Mutating a minibinder against UPF0125 protein UNDYM_2776

The target is UPF0125 protein UNDYM_2776 from Undibacterium: MVEQINMIVQVCYAGLDRTSLLDVQVPLYATVLQVIQQSGIVQAHPEIDVSVLKVGVFGKLKALDSQLHAGDRIEIYRPLVADPMEARRRRAKKQAET

The starting binder is: SWRKKLAKVAPNFSDDNQKKIAALLGKKNPTLEEVIDLMEELAIAANRVWINLIVKGKRDKKAFKKIDDLIESLEDIIIDFKAQ

Every structure and binding outcome here comes from computation rather than experiment.

Candidate 1. Is predicted binding tighter or looser after E33K?

Result: Neither, really. The mutation reverses a charge on the binder's helix 3, but neither Glu33 nor Lys33 keeps steady contact with the target, which probably explains the indifference. Elsewhere, binder Trp50 gains contact with target Gly15 and Leu16, to no evident benefit. The starting design remains the current lead.

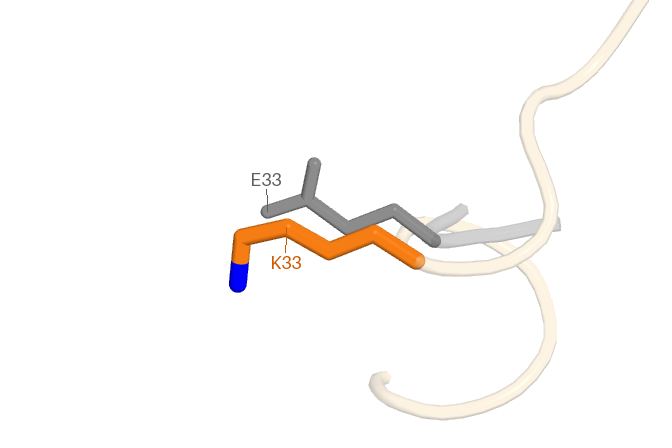
E33K, with the old side chain gray and the new one orange; target residues, blue in close-ups, are too distant to appear here. The close-ups each come from a single predicted structure, whose polar contacts are dashed; the text counts only contacts that most of the models share.

Candidate 2. Does V55A compromise binding?

Result: No, predicted binding is intact. Val55, on the binder's helix 3, rests against target Arg73, whereas the smaller alanine only grazes target Leu21 and Arg73. The packing supplied by valine's methyl groups therefore seems to be worth little. With nothing gained, Val55 stays.

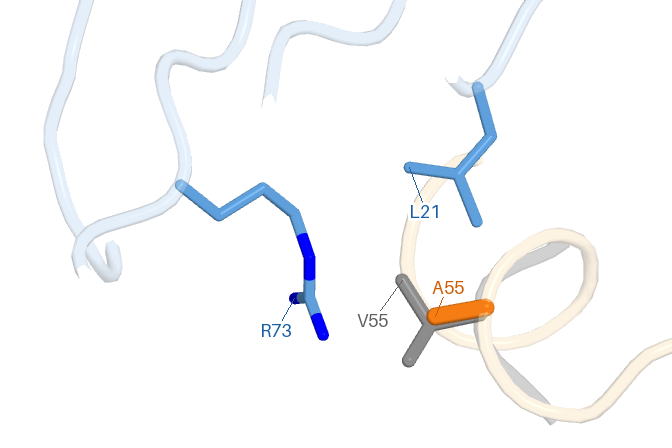
V55A beside target Leu21 and Arg73.

Candidate 3. Does N47Q undermine what the current lead already does well?

Result: No, it is predicted to build on it. On the binder's helix 3, Asn47 lies against target Tyr77 and hydrogen bonds to the backbone of target Arg78. Glutamine, a methylene longer, keeps these interactions and also packs against Arg78, while binder Trp50 loses its contact with that arginine. The extra reach may suit these particular surroundings, though that is an inference. N47Q is carried forward.

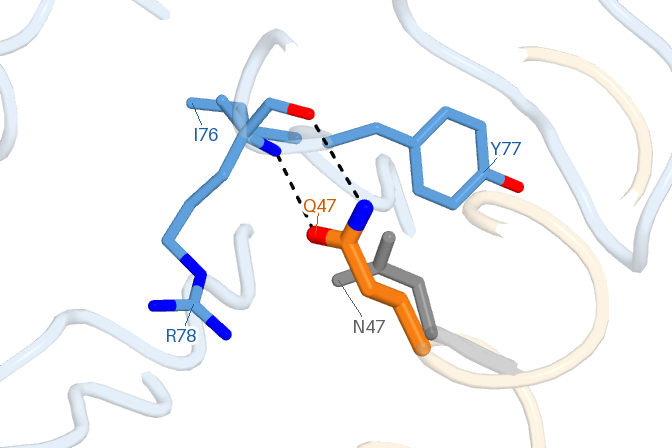
N47Q with target Ile76, Tyr77 and Arg78.

Candidate 4. Should I79M be avoided?

Result: Not necessarily; it is neutral in the prediction. Ile79, on the binder's helix 4, touches target Ala82 and Pro84. The longer methionine keeps both and reaches target Ala87 too. Either hydrophobic side chain appears adequate for this small nonpolar patch, and the current lead keeps Ile79.

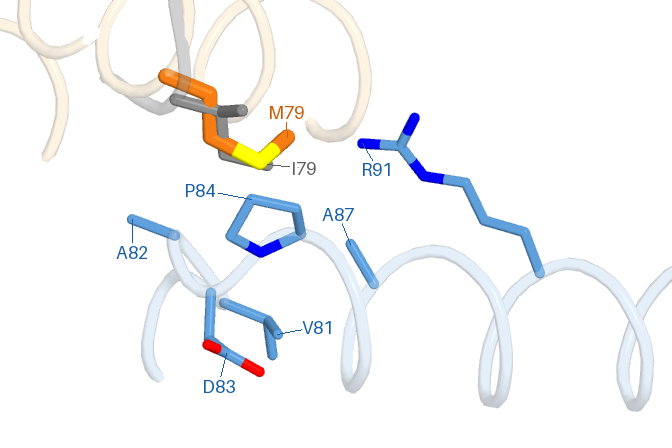
I79M near target Ala82, Pro84 and Ala87.

Candidate 5. Is the M39R variant a poorer binder than the current lead?

Result: Yes, it is predicted to be poorer. Met39, on the binder's helix 3, only brushes target Leu80. Arginine packs against that leucine, but binder Glu40 stops doing so. New contacts from binder Trp50 to target Arg78 and binder Ile54 to target Cys12 do not compensate. One plausible cost is that a charged group beside a leucine gives up water without finding a countercharge. Met39 stays.

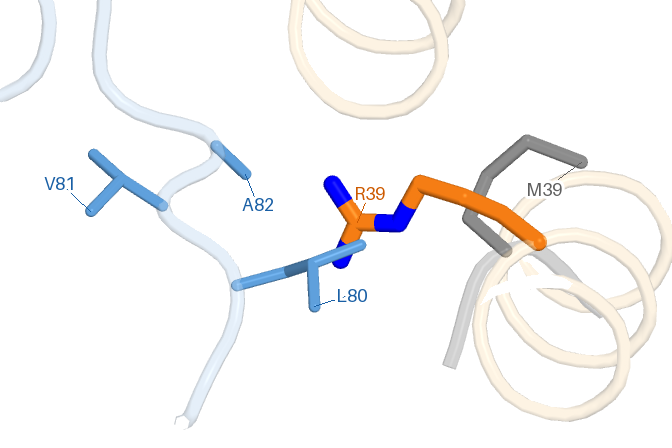
M39R with target Leu80, Val81 and Ala82.

Candidate 6. Should we expect Q47D to leave binding intact, or change it?

Result: Expect a change for the worse. Aspartate at binder position 47 keeps the hydrogen bond to the backbone of target Arg78 and adds a salt bridge to that residue, but gives up glutamine's packing against target Tyr77 and Arg78. Binder Asp68 also loses its salt bridge to target Lys94. The new ion pair probably cannot repay the lost packing and the cost of partly burying a carboxylate. Gln47 stays.

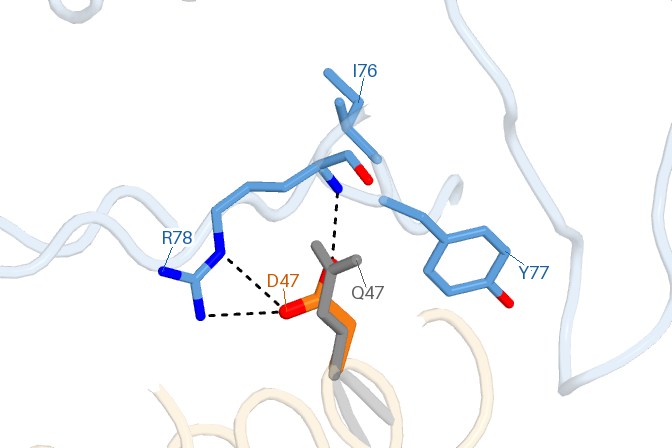
Q47D alongside target Ile76, Tyr77 and Arg78.

Candidate 7. Does E72N make modelled binding tighter or looser?

Result: Neither, really. Glu72, on the binder's helix 4, packs against target Arg91, hydrogen bonds to it through the binder backbone, and forms a salt bridge with target Lys94. Neutral asparagine keeps the Arg91 contacts and trades the salt bridge for further hydrogen bonding to Arg91. The exchange appears even, and Glu72 is retained.

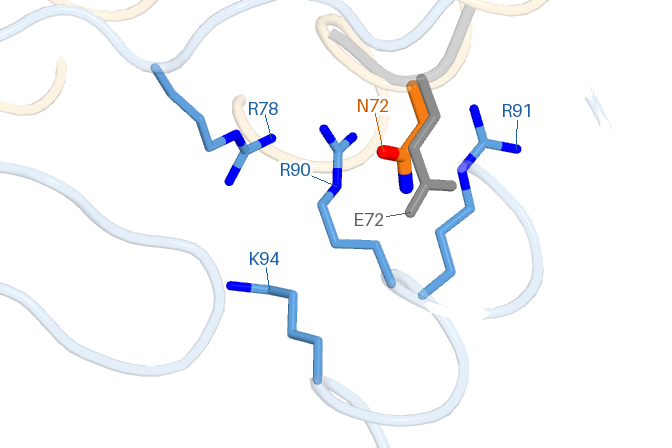
E72N among target Arg78, Arg90, Arg91 and Lys94.

Candidate 8. Is binding compromised by I54V?

Result: No, it is computed to hold up. Ile54, on the binder's helix 3, contacts target Ala14 and Thr19. Valine is similarly branched but a carbon shorter, and reaches only Thr19. Touching Ala14 from this position seems dispensable, but trimming offers no advantage, so Ile54 stays.

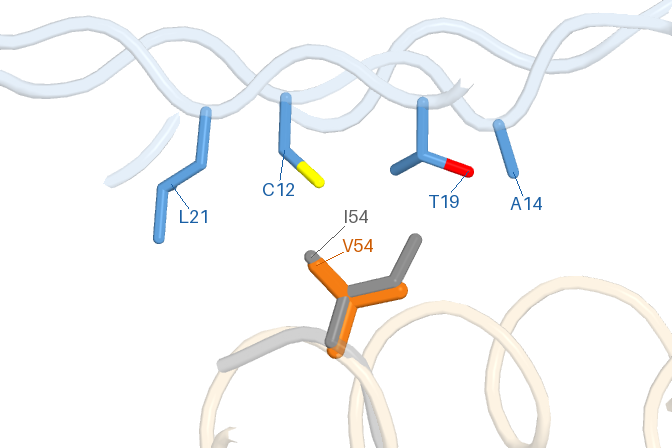
I54V with target Cys12, Ala14, Thr19 and Leu21.

Candidate 9. Does Q47W undermine the current lead's hold on the target?

Result: No, it keeps pace in the prediction. Tryptophan at binder position 47 preserves the packing against target Tyr77 and Arg78 and the backbone hydrogen bond, and extends to target Ala14. Binder Trp50 gains a hydrogen bond to target Thr19, but binder Glu40 and Ile51 lose their packing against target Leu80 and Tyr77, respectively. The large ring seems to fit at some expense to other contacts. Gln47 stays.

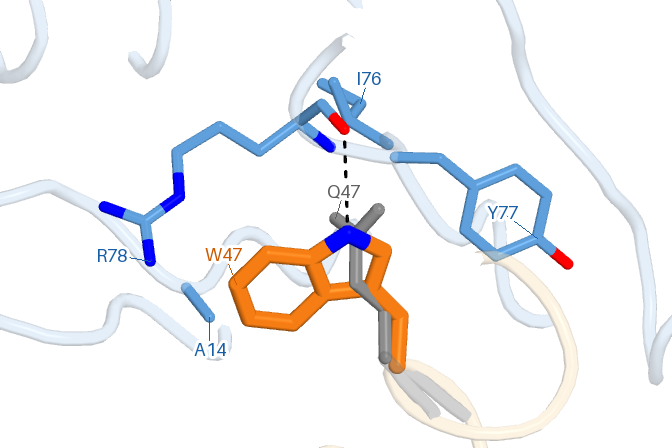
Q47W beside target Ala14, Ile76, Tyr77 and Arg78.

Candidate 10. Is I44M a mutation to avoid?

Result: Yes, predicted binding drops. Ile44, on the binder's helix 3, sits against target Leu61 and Tyr77. Methionine touches the same residues, so the contacts do not explain the loss. Perhaps the compact, branched isoleucine fits more snugly than a flexible chain that must be ordered on binding. Ile44 is kept.

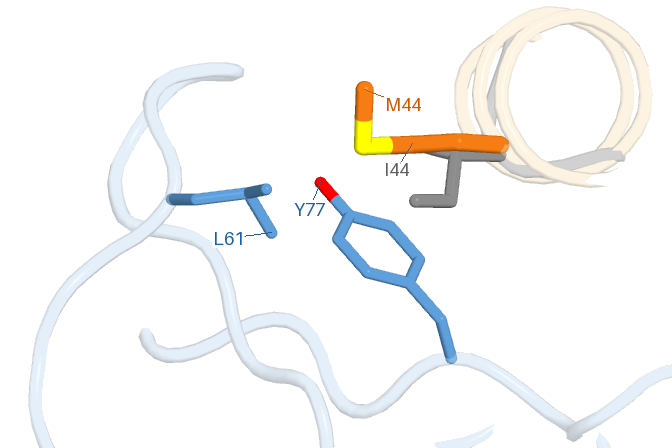
I44M with target Leu61 and Tyr77.

Candidate 11. Does the W50K variant bind more poorly than the current lead?

Result: No, it is predicted to bind better. Trp50, on the binder's helix 3, leans on target Ala14. Lysine keeps that contact and adds a hydrogen bond to the backbone of target Gly15, despite bringing its charge near target Arg78. Elsewhere, binder Asp68 gains contact with target Leu16 and loses its salt bridge to target Lys94, and binder Glu75 loses its bridge to target Arg91. The gain may come from lysine combining a nonpolar stem for packing with an amine that reaches the loop's backbone. W50K joins N47Q in the current lead.

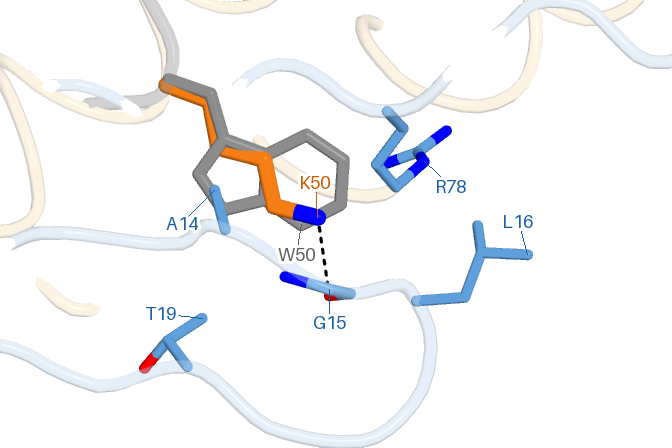
W50K among target Ala14, Gly15, Leu16, Thr19 and Arg78.

Candidate 12. Tighter or looser binding after R59E?

Result: Neither, by the prediction. Arg59, in a binder loop, hydrogen bonds to target Thr19, which the shorter glutamate scarcely reaches. Binder Val55 meanwhile gains contact with target Leu21. The hydrogen bond may be worth little, or the new packing may offset its loss. Arg59 stays.

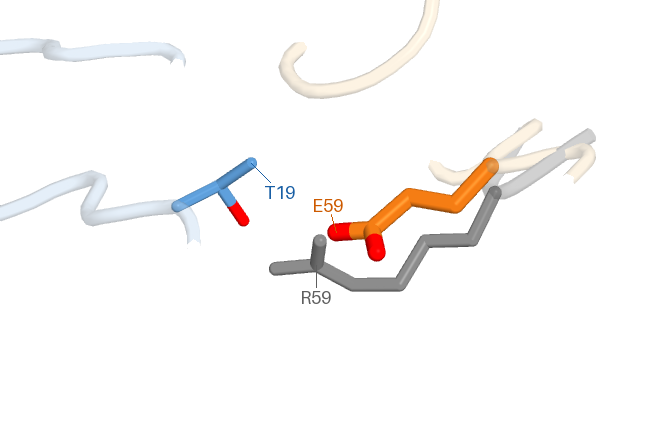
R59E near target Thr19.

Candidate 13. Does Q47N compromise binding?

Result: No, modelled binding is intact. The binder's original asparagine now matches glutamine, packing against both target Tyr77 and Arg78 and keeping the backbone hydrogen bond. Binder Ile71 also meets Arg78, and binder Glu75 switches its salt bridge from target Arg90 to Arg91. Glutamine's earlier advantage thus seems to depend on context: with binder Lys50 present, the shorter amide packs against Arg78 too. The current lead keeps Gln47.

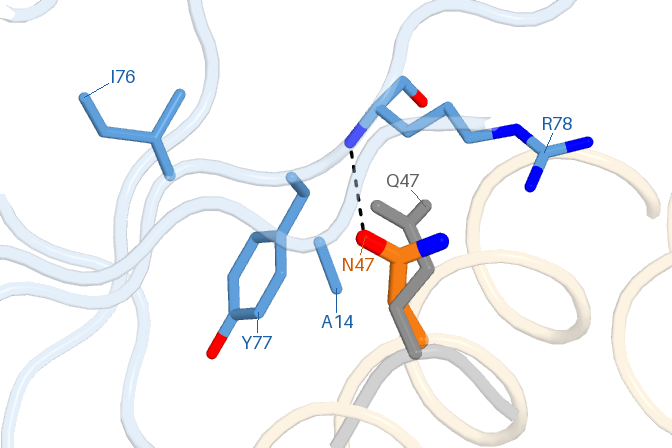
Q47N with target Ala14, Ile76, Tyr77 and Arg78.

Candidate 14. Does K82I undercut what the current lead does well?

Result: No, it is predicted to keep pace. Lys82, near the end of the binder's helix 4, hydrogen bonds to the backbone of target Ala82. Isoleucine's side chain cannot do this and makes no lasting target contact, while binder Val55 picks up target Leu21. The bond appears expendable, perhaps because water readily replaces it. Lys82 stays.

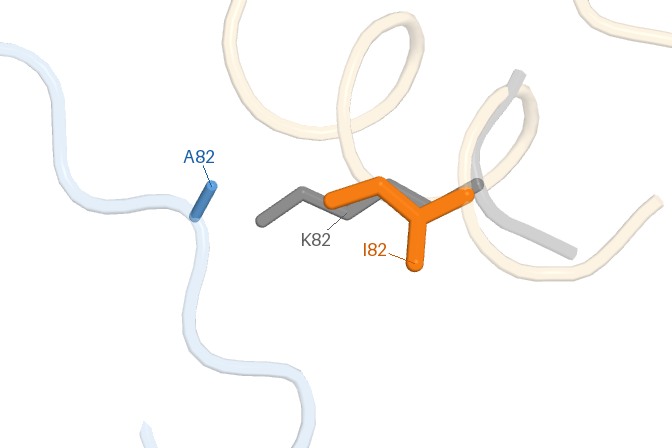
K82I beside target Ala82.

Candidate 15. Should a designer avoid K65A?

Result: Not necessarily; its computed effect is neutral. Neither lysine nor alanine at this site on the binder's helix 4 steadily engages the target, so there is probably little to lose. Elsewhere, binder Val55 gains contact with target Leu21, and binder Lys82 loses its hydrogen bond to target Ala82. The mutation is not carried forward.

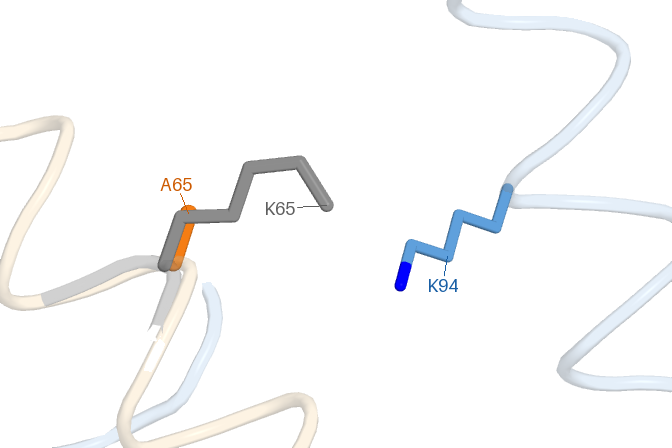
K65A with target Lys94.

Candidate 16. Is the Q47I variant a weaker binder than the current lead?

Result: No, it is predicted to be equivalent. Isoleucine at binder position 47 still packs against target Tyr77 and Arg78 but cannot make the hydrogen bond to the latter's backbone. Binder Glu75 gains a salt bridge to target Arg91. Aspartate kept that hydrogen bond, lost the packing and fared worse, albeit in an earlier lead, so uncharged packing seems to matter more here than the bond. Gln47 stays.

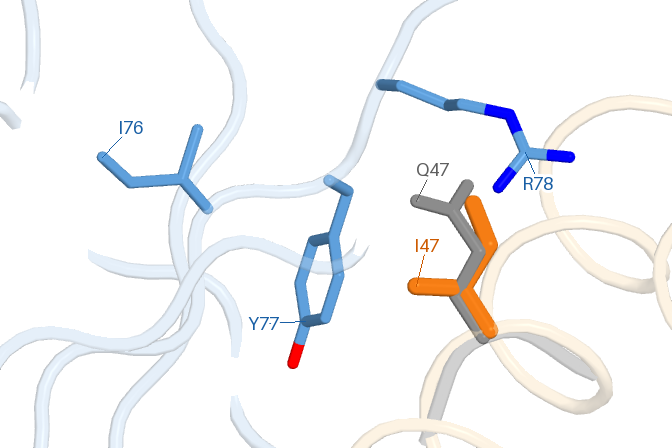
Q47I alongside target Ile76, Tyr77 and Arg78.

Candidate 17. Is I77V expected to leave binding intact, or change it?

Result: It is expected to leave it intact. Ile77, on the binder's helix 4, has no persistent contact with the target, and neither does valine. Removing a carbon here apparently leaves the binding surface undisturbed. Ile77 is retained.

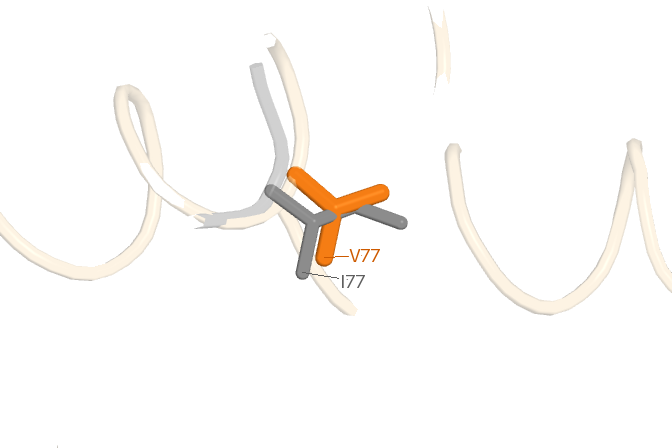
I77V, with no target residue near enough to be drawn.

Candidate 18. Does D76Y tighten or loosen predicted binding?

Result: Neither, really. Asp76, on the binder's helix 4, forms a salt bridge with target Arg91. Tyrosine instead hydrogen bonds to Arg91 and lies against both it and target Ala87, while binder Val55 gains contact with target Leu21. Arginine can partner a polar aromatic ring as well as an acid, and the two seem comparable here. Asp76 stays.

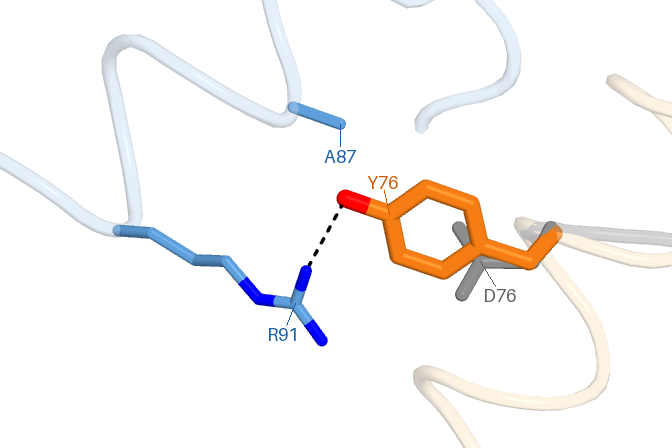
D76Y with target Ala87 and Arg91.

Candidate 19. Would I79V compromise binding?

Result: No, predicted binding is preserved. Valine at binder position 79 retains isoleucine's contacts with target Ala82 and Pro84 and adds target Asp83 and Ala87. Binder Asp76 also meets Ala87, but binder Lys5 comes near the like charge of target Arg91, and binder Lys82 loses its hydrogen bond to target Ala82. Together with the methionine result, this suggests a site tolerant of different hydrophobic sizes. Ile79 stays.

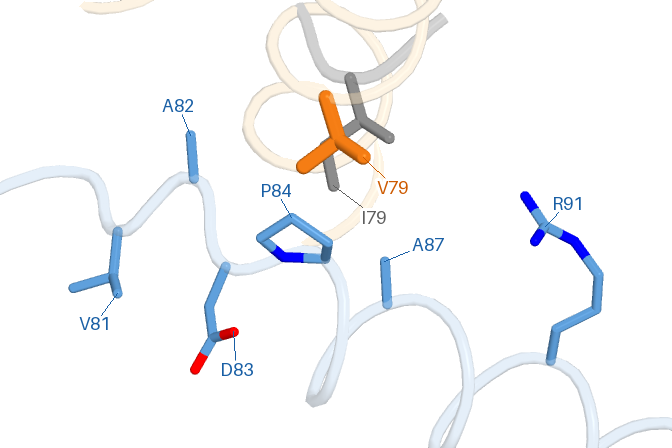
I79V near target Ala82, Asp83, Pro84, Ala87 and Arg91.

The best design overall is N47Q+W50K, predicted to bind far better than the start: SWRKKLAKVAPNFSDDNQKKIAALLGKKNPTLEEVIDLMEELAIAAQRVKINLIVKGKRDKKAFKKIDDLIESLEDIIIDFKAQ

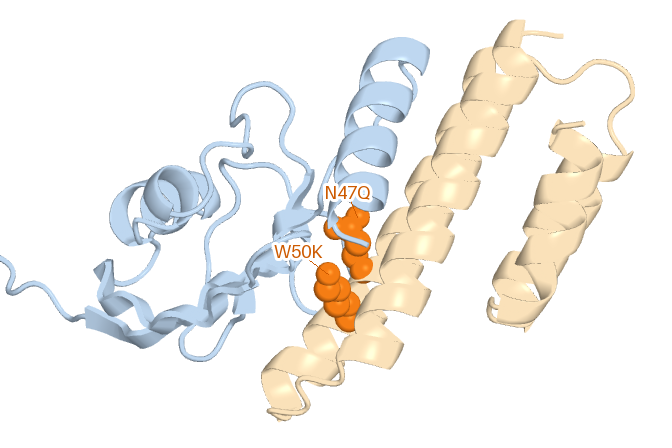
The final complex, with the target pale blue, the binder pale orange and the side chains of N47Q+W50K as orange spheres.

The predictions favor an interface carried by the binder's helices 3 and 4. On helix 3, they prefer isoleucine to methionine at position 44, against target Leu61 and Tyr77, and lysine to tryptophan at position 50, where it reaches the backbone of target Gly15. Position 47 appears to need an uncharged side chain that packs against both target Tyr77 and Arg78. Glutamine serves, as does tryptophan alongside binder Trp50, or asparagine or isoleucine alongside Lys50.

On helix 4, the modelled binder sets Asp68, Asp69, Glu72, Glu75 and Asp76 against the target's basic Arg78, Arg90, Arg91 and Lys94, though a neutral hydrogen bonding residue can stand in at either 72 or 76. Position 79 accepts isoleucine, methionine or valine. Binder Glu40 and Arg48 pair with target Lys54 and Glu75, and binder Ala43, Ile51 and Ile78 add nonpolar packing, but no mutation tests their importance.

Binder positions 33, 54, 55, 59, 65, 77 and 82 tolerate the single mutations tried, without predicted gain. The predictions argue against arginine at 39, methionine at 44 and aspartate at 47, even though that aspartate forms a new salt bridge.